# A minibinder against a DUF2635 protein from Laribacter hongkongensis

The target is a DUF2635 domain-containing protein from Laribacter hongkongensis, possibly just one domain of it. Its site combines a helix with neighbouring loops, and the binder is a helical protein of 93 residues.

Target sequence: MKTILVIAAPGRVVPQLDLTRVITDAEAVEVPAHTWYLRHLRSGDLLPAEAGDKPAATQPATKRRKGA

Starting binder: QREKELLKVFFRYAKQALKDIRSTSSSSGRARKIAERALRSLKKRAKEFGNSPYVEKFIRAFEILINNAGSDKKRIIEKLENFLDLLEYLISQ

The predicted pose of the binder on its target:
Amino acid sequence: MKTILVIAAPGRVVPQLDLTRVITDAEAVEVPAHTWYLRHLRSGDLLPAEAGDKPAATQPATKRRKGA
Amino acid sequence: QREKELLKVFFRYAKQALKDIRSTSSSSGRARKIAERALRSLKKRAKEFGNSPYVEKFIRAFEILINNAGSDKKRIIEKLENFLDLLEYLISQ
């Protein structure tokens, strides 16, 4: 099964399929492209994450788009 | 086997909650209250049945989904549908 990289939307958590772990807005997680995760992408509780983006991007709200 | 029977009970409760939410004309806090009532019922049934770590994680997953939905009726319906799909998958194992 193909994998996708996802992160929870700000302030959200999404249970992983095995229920032992959760996906948070602090850390991107590579998951199978399973219907469970695709539904959360469709609902907006998960967001696509780009390879190379780091969870450290959870810096203070002053980290806004400013032409960088 | 025993946990599968409890999951079937969870399925019926979540399905009833979805039915109740769909039949209300309100689009706000009532849907949330119905979902929260369903969550409380699931917790009670788990205690009466004799909890397992697996069942408790499943209840936590439901709680998380409902919290993500907030009080928006459409989102609550989506999360209940997701929960029902998860239950069907697990019951069929």

The target's helix presents T35, W36, R39, H40 and S43. Its loops contribute R12, V13, V14, P15, L17, D18, L19, T20, V22, H34 and D45. All structures and binding effects here are a computer model's estimates, not measurements. Each candidate is made from the current lead and compared with it.

## The face of the target helix

The first candidate is E56N/D85F, with mutations in the binder's third and fourth helices. The starting design has no reliably modelled position on the target, so neither old residue has contacts to report. Against the target, the pair makes for a far better predicted binder, which becomes the current lead. N56 makes no consistent contact, while F85 lies against the target's H34, T35, W36 and R39. Burying an aromatic ring there plausibly anchors the complex, although this candidate cannot separate the two mutations.

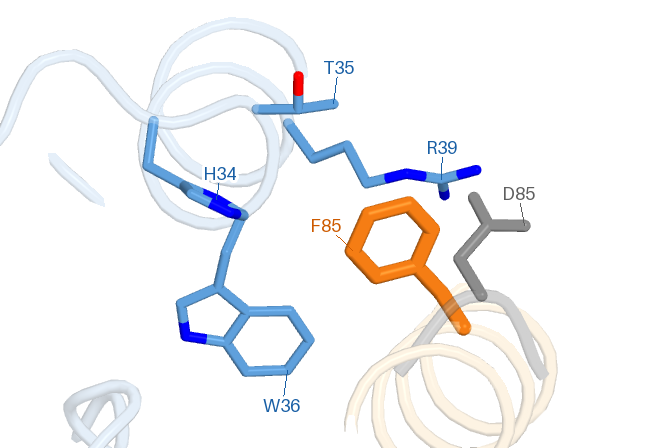
Position 85 in D85F, with the old side chain gray, the new one orange and the target's H34, T35, W36 and R39 blue. The close-ups each come from a single predicted structure, whose polar contacts are dashed; the text follows the consensus of the predictions, so the two can differ.

N82D alters a fourth-helix asparagine that rests against the target's W36 and H40 and hydrogen-bonds to R39. Owing to this mutation, the modelled complex strengthens, and D82 is carried forward. Aspartate keeps the same packing and forms a salt bridge with R39. The likely advantage is a complementary charge gained with almost no change in shape.

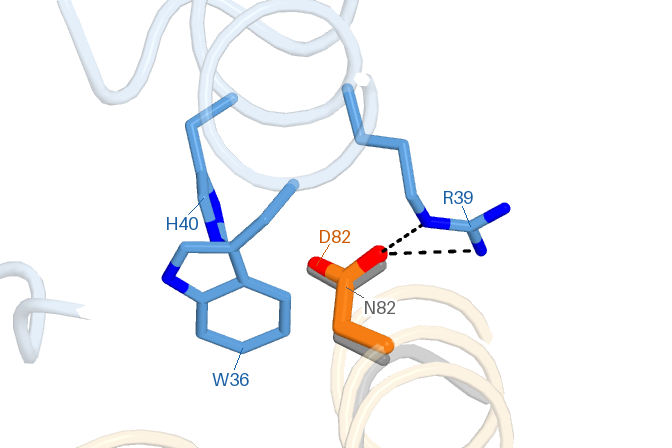
N82D beside the target's W36, R39 and H40.

## The fourth helix along H34 and the L17 loop

Y89N replaces a binder tyrosine that leans on the target's L17 and H34. The predicted interaction suffers greatly, and the lead keeps Y89. Asparagine only grazes those residues, and elsewhere the binder's E78 is no longer near the target's D45. A short amide probably cannot cover the surface that the ring buries.

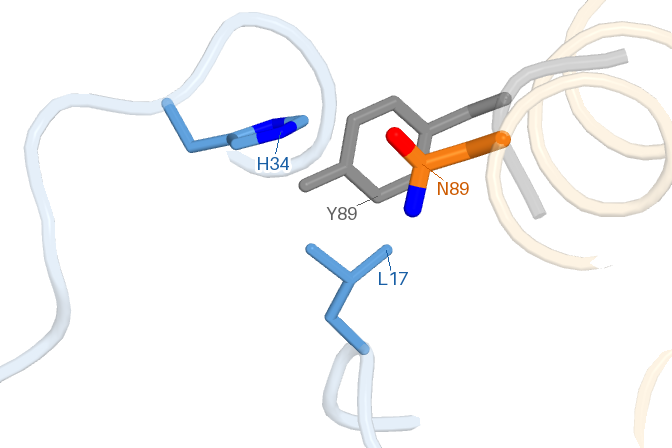
Y89N with the target's L17 and H34.

F85A removes the ring that meets the target's H34, T35, W36 and R39. Binding is expected to fall far below that of the current lead, so F85 stays. Alanine retains contact only with R39. As a single mutation, this is more direct evidence that the ring's broad packing supports the interface.

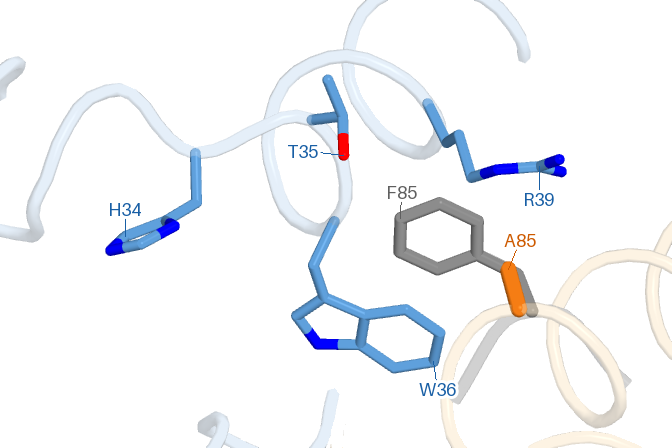
F85A facing the target's H34, T35, W36 and R39.

Next comes L90Q, at a binder leucine that touches the target's L19. Predicted binding is essentially unaffected, and the lead is unchanged. Glutamine gives up the L19 contact but hydrogen-bonds to the backbone of the target's L17, while the binder's E78 loses its proximity to the target's D45. The polar gain may roughly offset the hydrophobic loss.

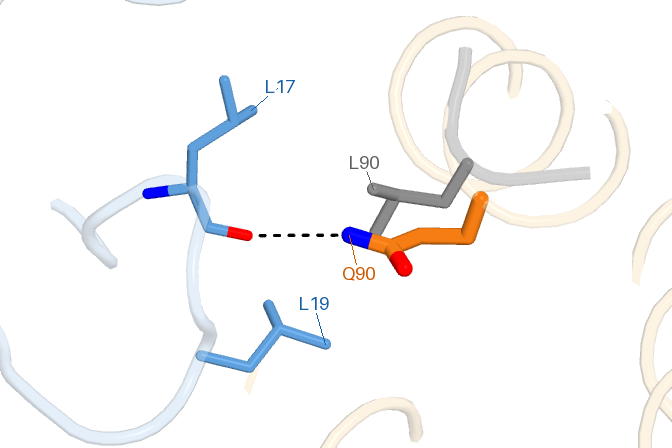
L90Q near the target's L17 and L19.

F85P returns to the binder ring seated against the target's H34, T35, W36 and R39. This variant's computed binding is much weaker than the current lead's, and it is set aside. Proline scarcely reaches R39. The binder's L86 also loses the target's L19, and its E78 no longer lies near D45. Besides removing the ring, proline may distort the helix, since it lacks a backbone amide hydrogen.

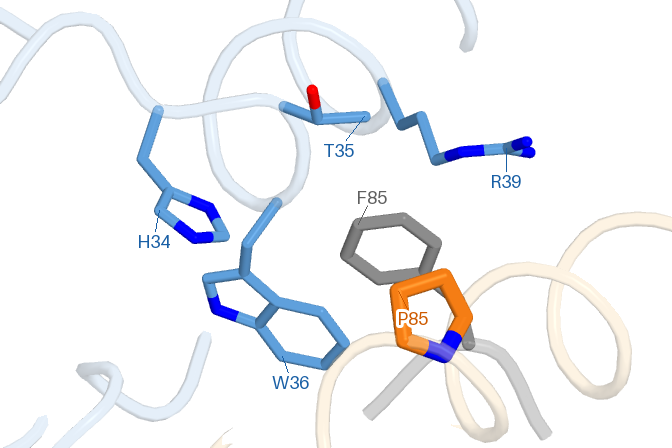
F85P opposite the target's H34, T35, W36 and R39.

F85D puts the original aspartate in place of that same ring. The result is a far worse predicted binder, and F85 is retained. D85 forms a salt bridge with the target's R39, but the ring's packing disappears, as do the binder's L86 contact with L19 and the approach of its E78 to D45. Charge pairing apparently cannot replace buried surface here. Because N56 is still present, the result suggests that D85F was central to the first gain.

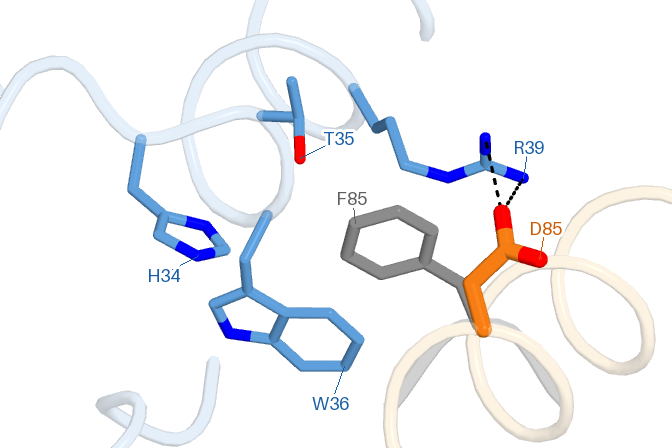
F85D with the target's H34, T35, W36 and R39.

## The polar edge at R12, S43 and D45

E78R reverses the charge of a binder glutamate that touches the target's S43 and lies near the like-charged D45. Owing to the reversal, the modelled complex weakens, so E78 remains. Arginine finds no steady partner on the target, not even D45. The contacts do not fully explain the loss, though another positive charge beside the binder's own R75 and K79 may be unfavourable.

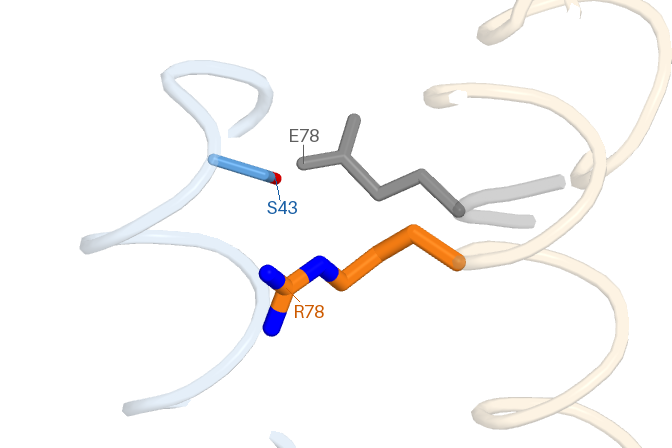
E78R next to the target's S43.

R75K shortens a binder side chain that forms a salt bridge with the target's D45 while sitting near the positive R12. The predicted interaction suffers, and the lead keeps R75. Lysine remains near R12 but loses the bridge, and the binder's E78 is no longer close to D45. Arginine's reach and broad guanidinium group probably secure an attraction that lysine misses despite having the same charge.

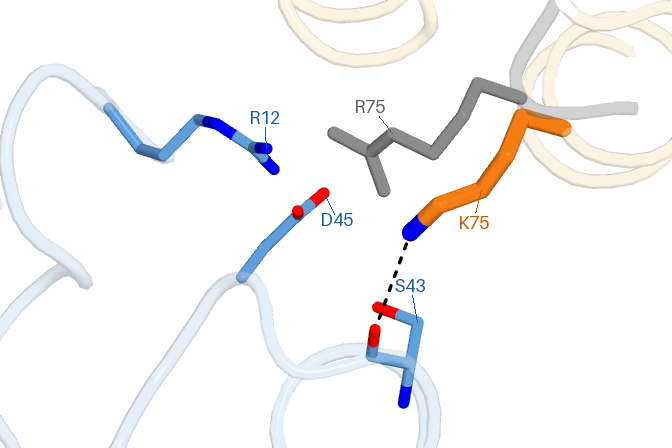
R75K among the target's R12, S43 and D45.

## The surface around L19

L90Y places an aromatic residue where the binder's leucine touches the target's L19. Binding is expected to increase, and this candidate becomes the current lead. Tyrosine keeps the L19 contact and adds a hydrogen bond to the backbone of the target's L17, seemingly combining what leucine and glutamine each offer alone. The binder's E78 also ceases to be near D45, but that happens in weaker candidates too and is an unlikely explanation by itself.

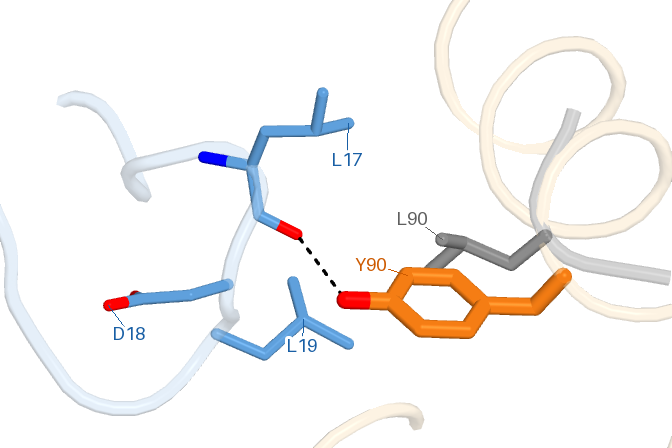
L90Y alongside the target's L17, D18 and L19.

F58I concerns a phenylalanine in the binder's third helix that also meets the target's L19. Predicted binding is about the same, and F58 stays. Isoleucine preserves the contact, suggesting that a hydrophobic side chain serves here without needing to be aromatic.

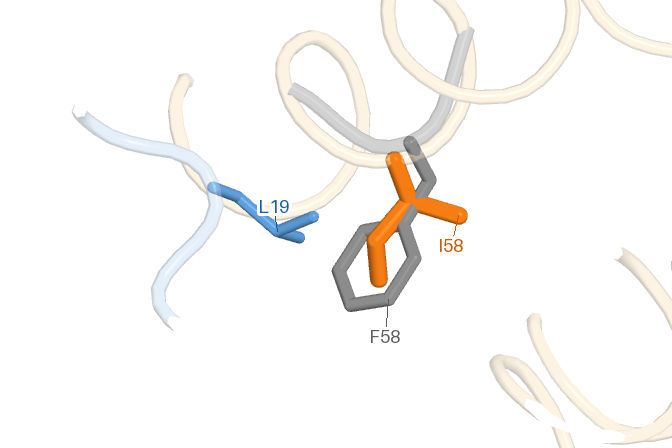
F58I against the target's L19.

## The H34–R39 patch and the periphery

F85P is now made in the lead carrying Y90, where F85 still contacts the target's H34, T35, W36 and R39. Its computed binding is far weaker than the current lead's, and it is discarded. Proline again only brushes R39. The added hydrogen bond available to Y90 evidently does not make the ring dispensable.

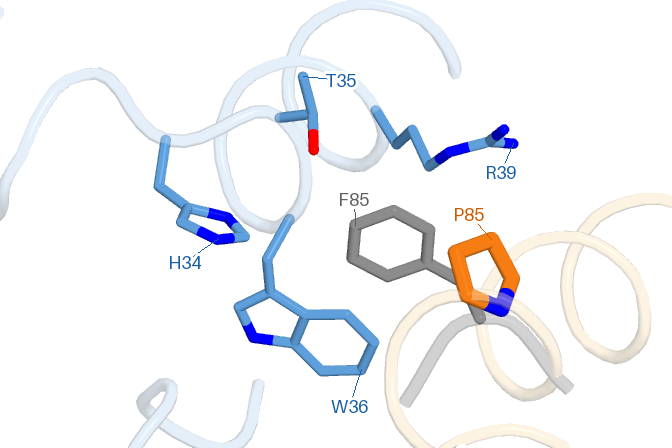
F85P in the Y90 background, with the target's H34, T35, W36 and R39.

E78T changes the binder glutamate whose remaining contact is with the target's S43. It makes for an essentially unchanged predicted binder and is not adopted. Threonine hardly touches S43, so neither that contact nor the negative charge seems to contribute much.

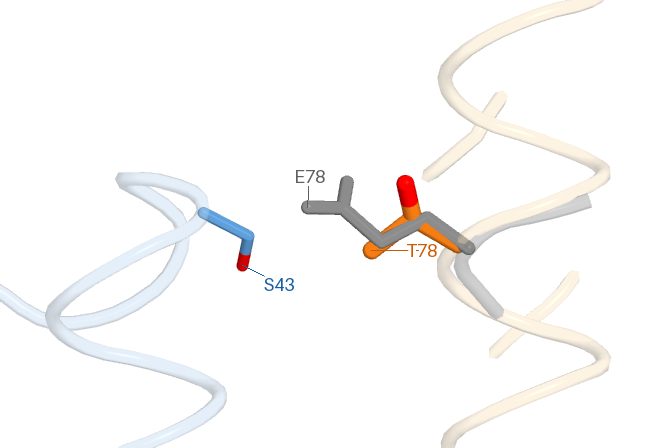
E78T beside the target's S43.

N67R alters a residue in the binder's third helix that has no consistent target contact. The modelled complex holds about as well as before, and N67 is kept. Arginine likewise finds no partner, presumably because this position lies outside the interface.

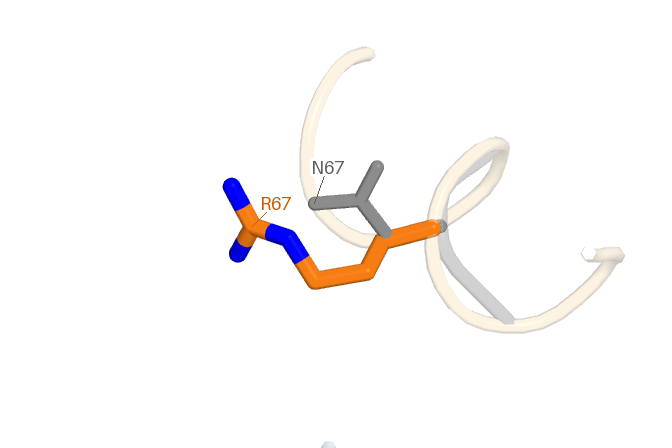
N67R, with no target residue close enough to draw.

E78D shortens the binder glutamate beside the target's S43 while keeping its charge. The predicted interaction is largely unaffected, and the lead retains E78. Aspartate makes only a marginal contact with S43, which supports the inference that packing here matters little.

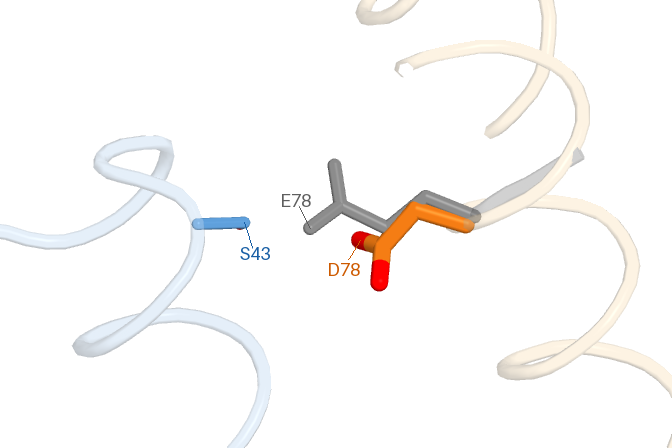
E78D near the target's S43.

Y13I replaces a tyrosine in the binder's first helix that does not steadily touch the target. Binding is expected to stay level with the current lead, which keeps Y13. Isoleucine makes no lasting contact either, so the interface probably has little to gain or lose.

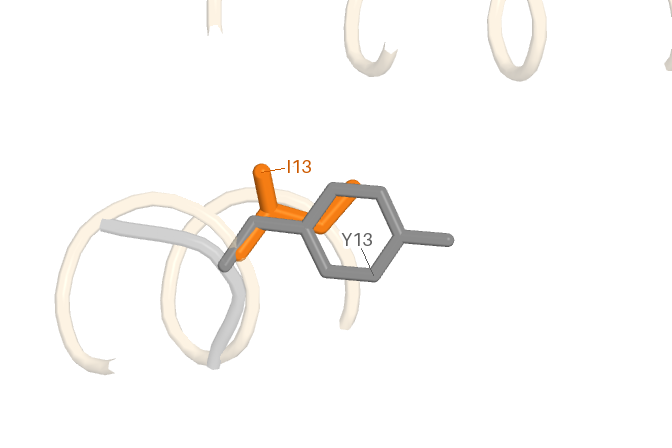
Y13I, with no target residue near enough to be shown.

## The complete interface

The best design overall is E56N/N82D/D85F/L90Y. It is predicted to bind far better than the starting design, with a confidently modelled interface.

Final binder: QREKELLKVFFRYAKQALKDIRSTSSSSGRARKIAERALRSLKKRAKEFGNSPYVNKFIRAFEILINNAGSDKKRIIEKLEDFLFLLEYYISQ

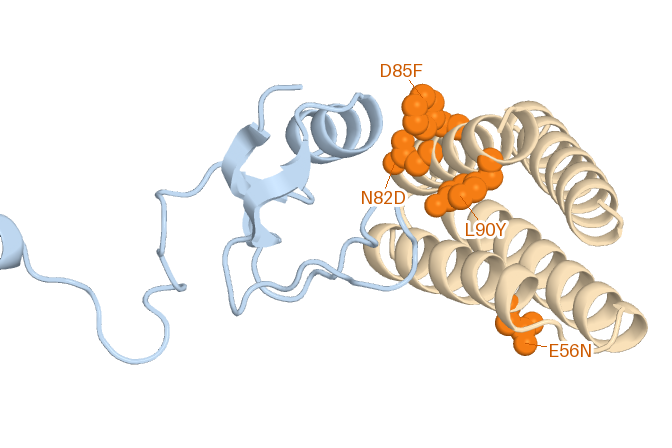
The final complex, with the target pale blue, the binder pale orange and the side chains that differ from the start as orange spheres.

The predictions favour an interface carried by the binder's fourth helix, with large aromatic side chains at its centre. F85 covers the target's H34, T35, W36 and R39, and Y89 spans L17 and H34. Position 90 does best with tyrosine, which both contacts the target's L19 and bonds to the L17 backbone. Charges are favoured where they reach a partner: binder D82 with target R39, and binder R75 with target D45.

Other modelled contacts come from positions that were not varied. The binder's K79 bonds to the target's H40, S43 and D45, and its L86 meets L19 and W36. On the third helix, K57 touches the target's L19, A61 and I64 lie against P15, L65 meets W36, and N68 bonds to the V13 backbone.

The predictions tolerate either tested hydrophobic residue at binder position 58, threonine or aspartate at 78, and the substitutions tried at 13 and 67. They disfavour lysine at 75 and arginine at 78. Most strongly, they disfavour giving up the ring at 85 for alanine, proline or aspartate, or the ring at 89 for asparagine.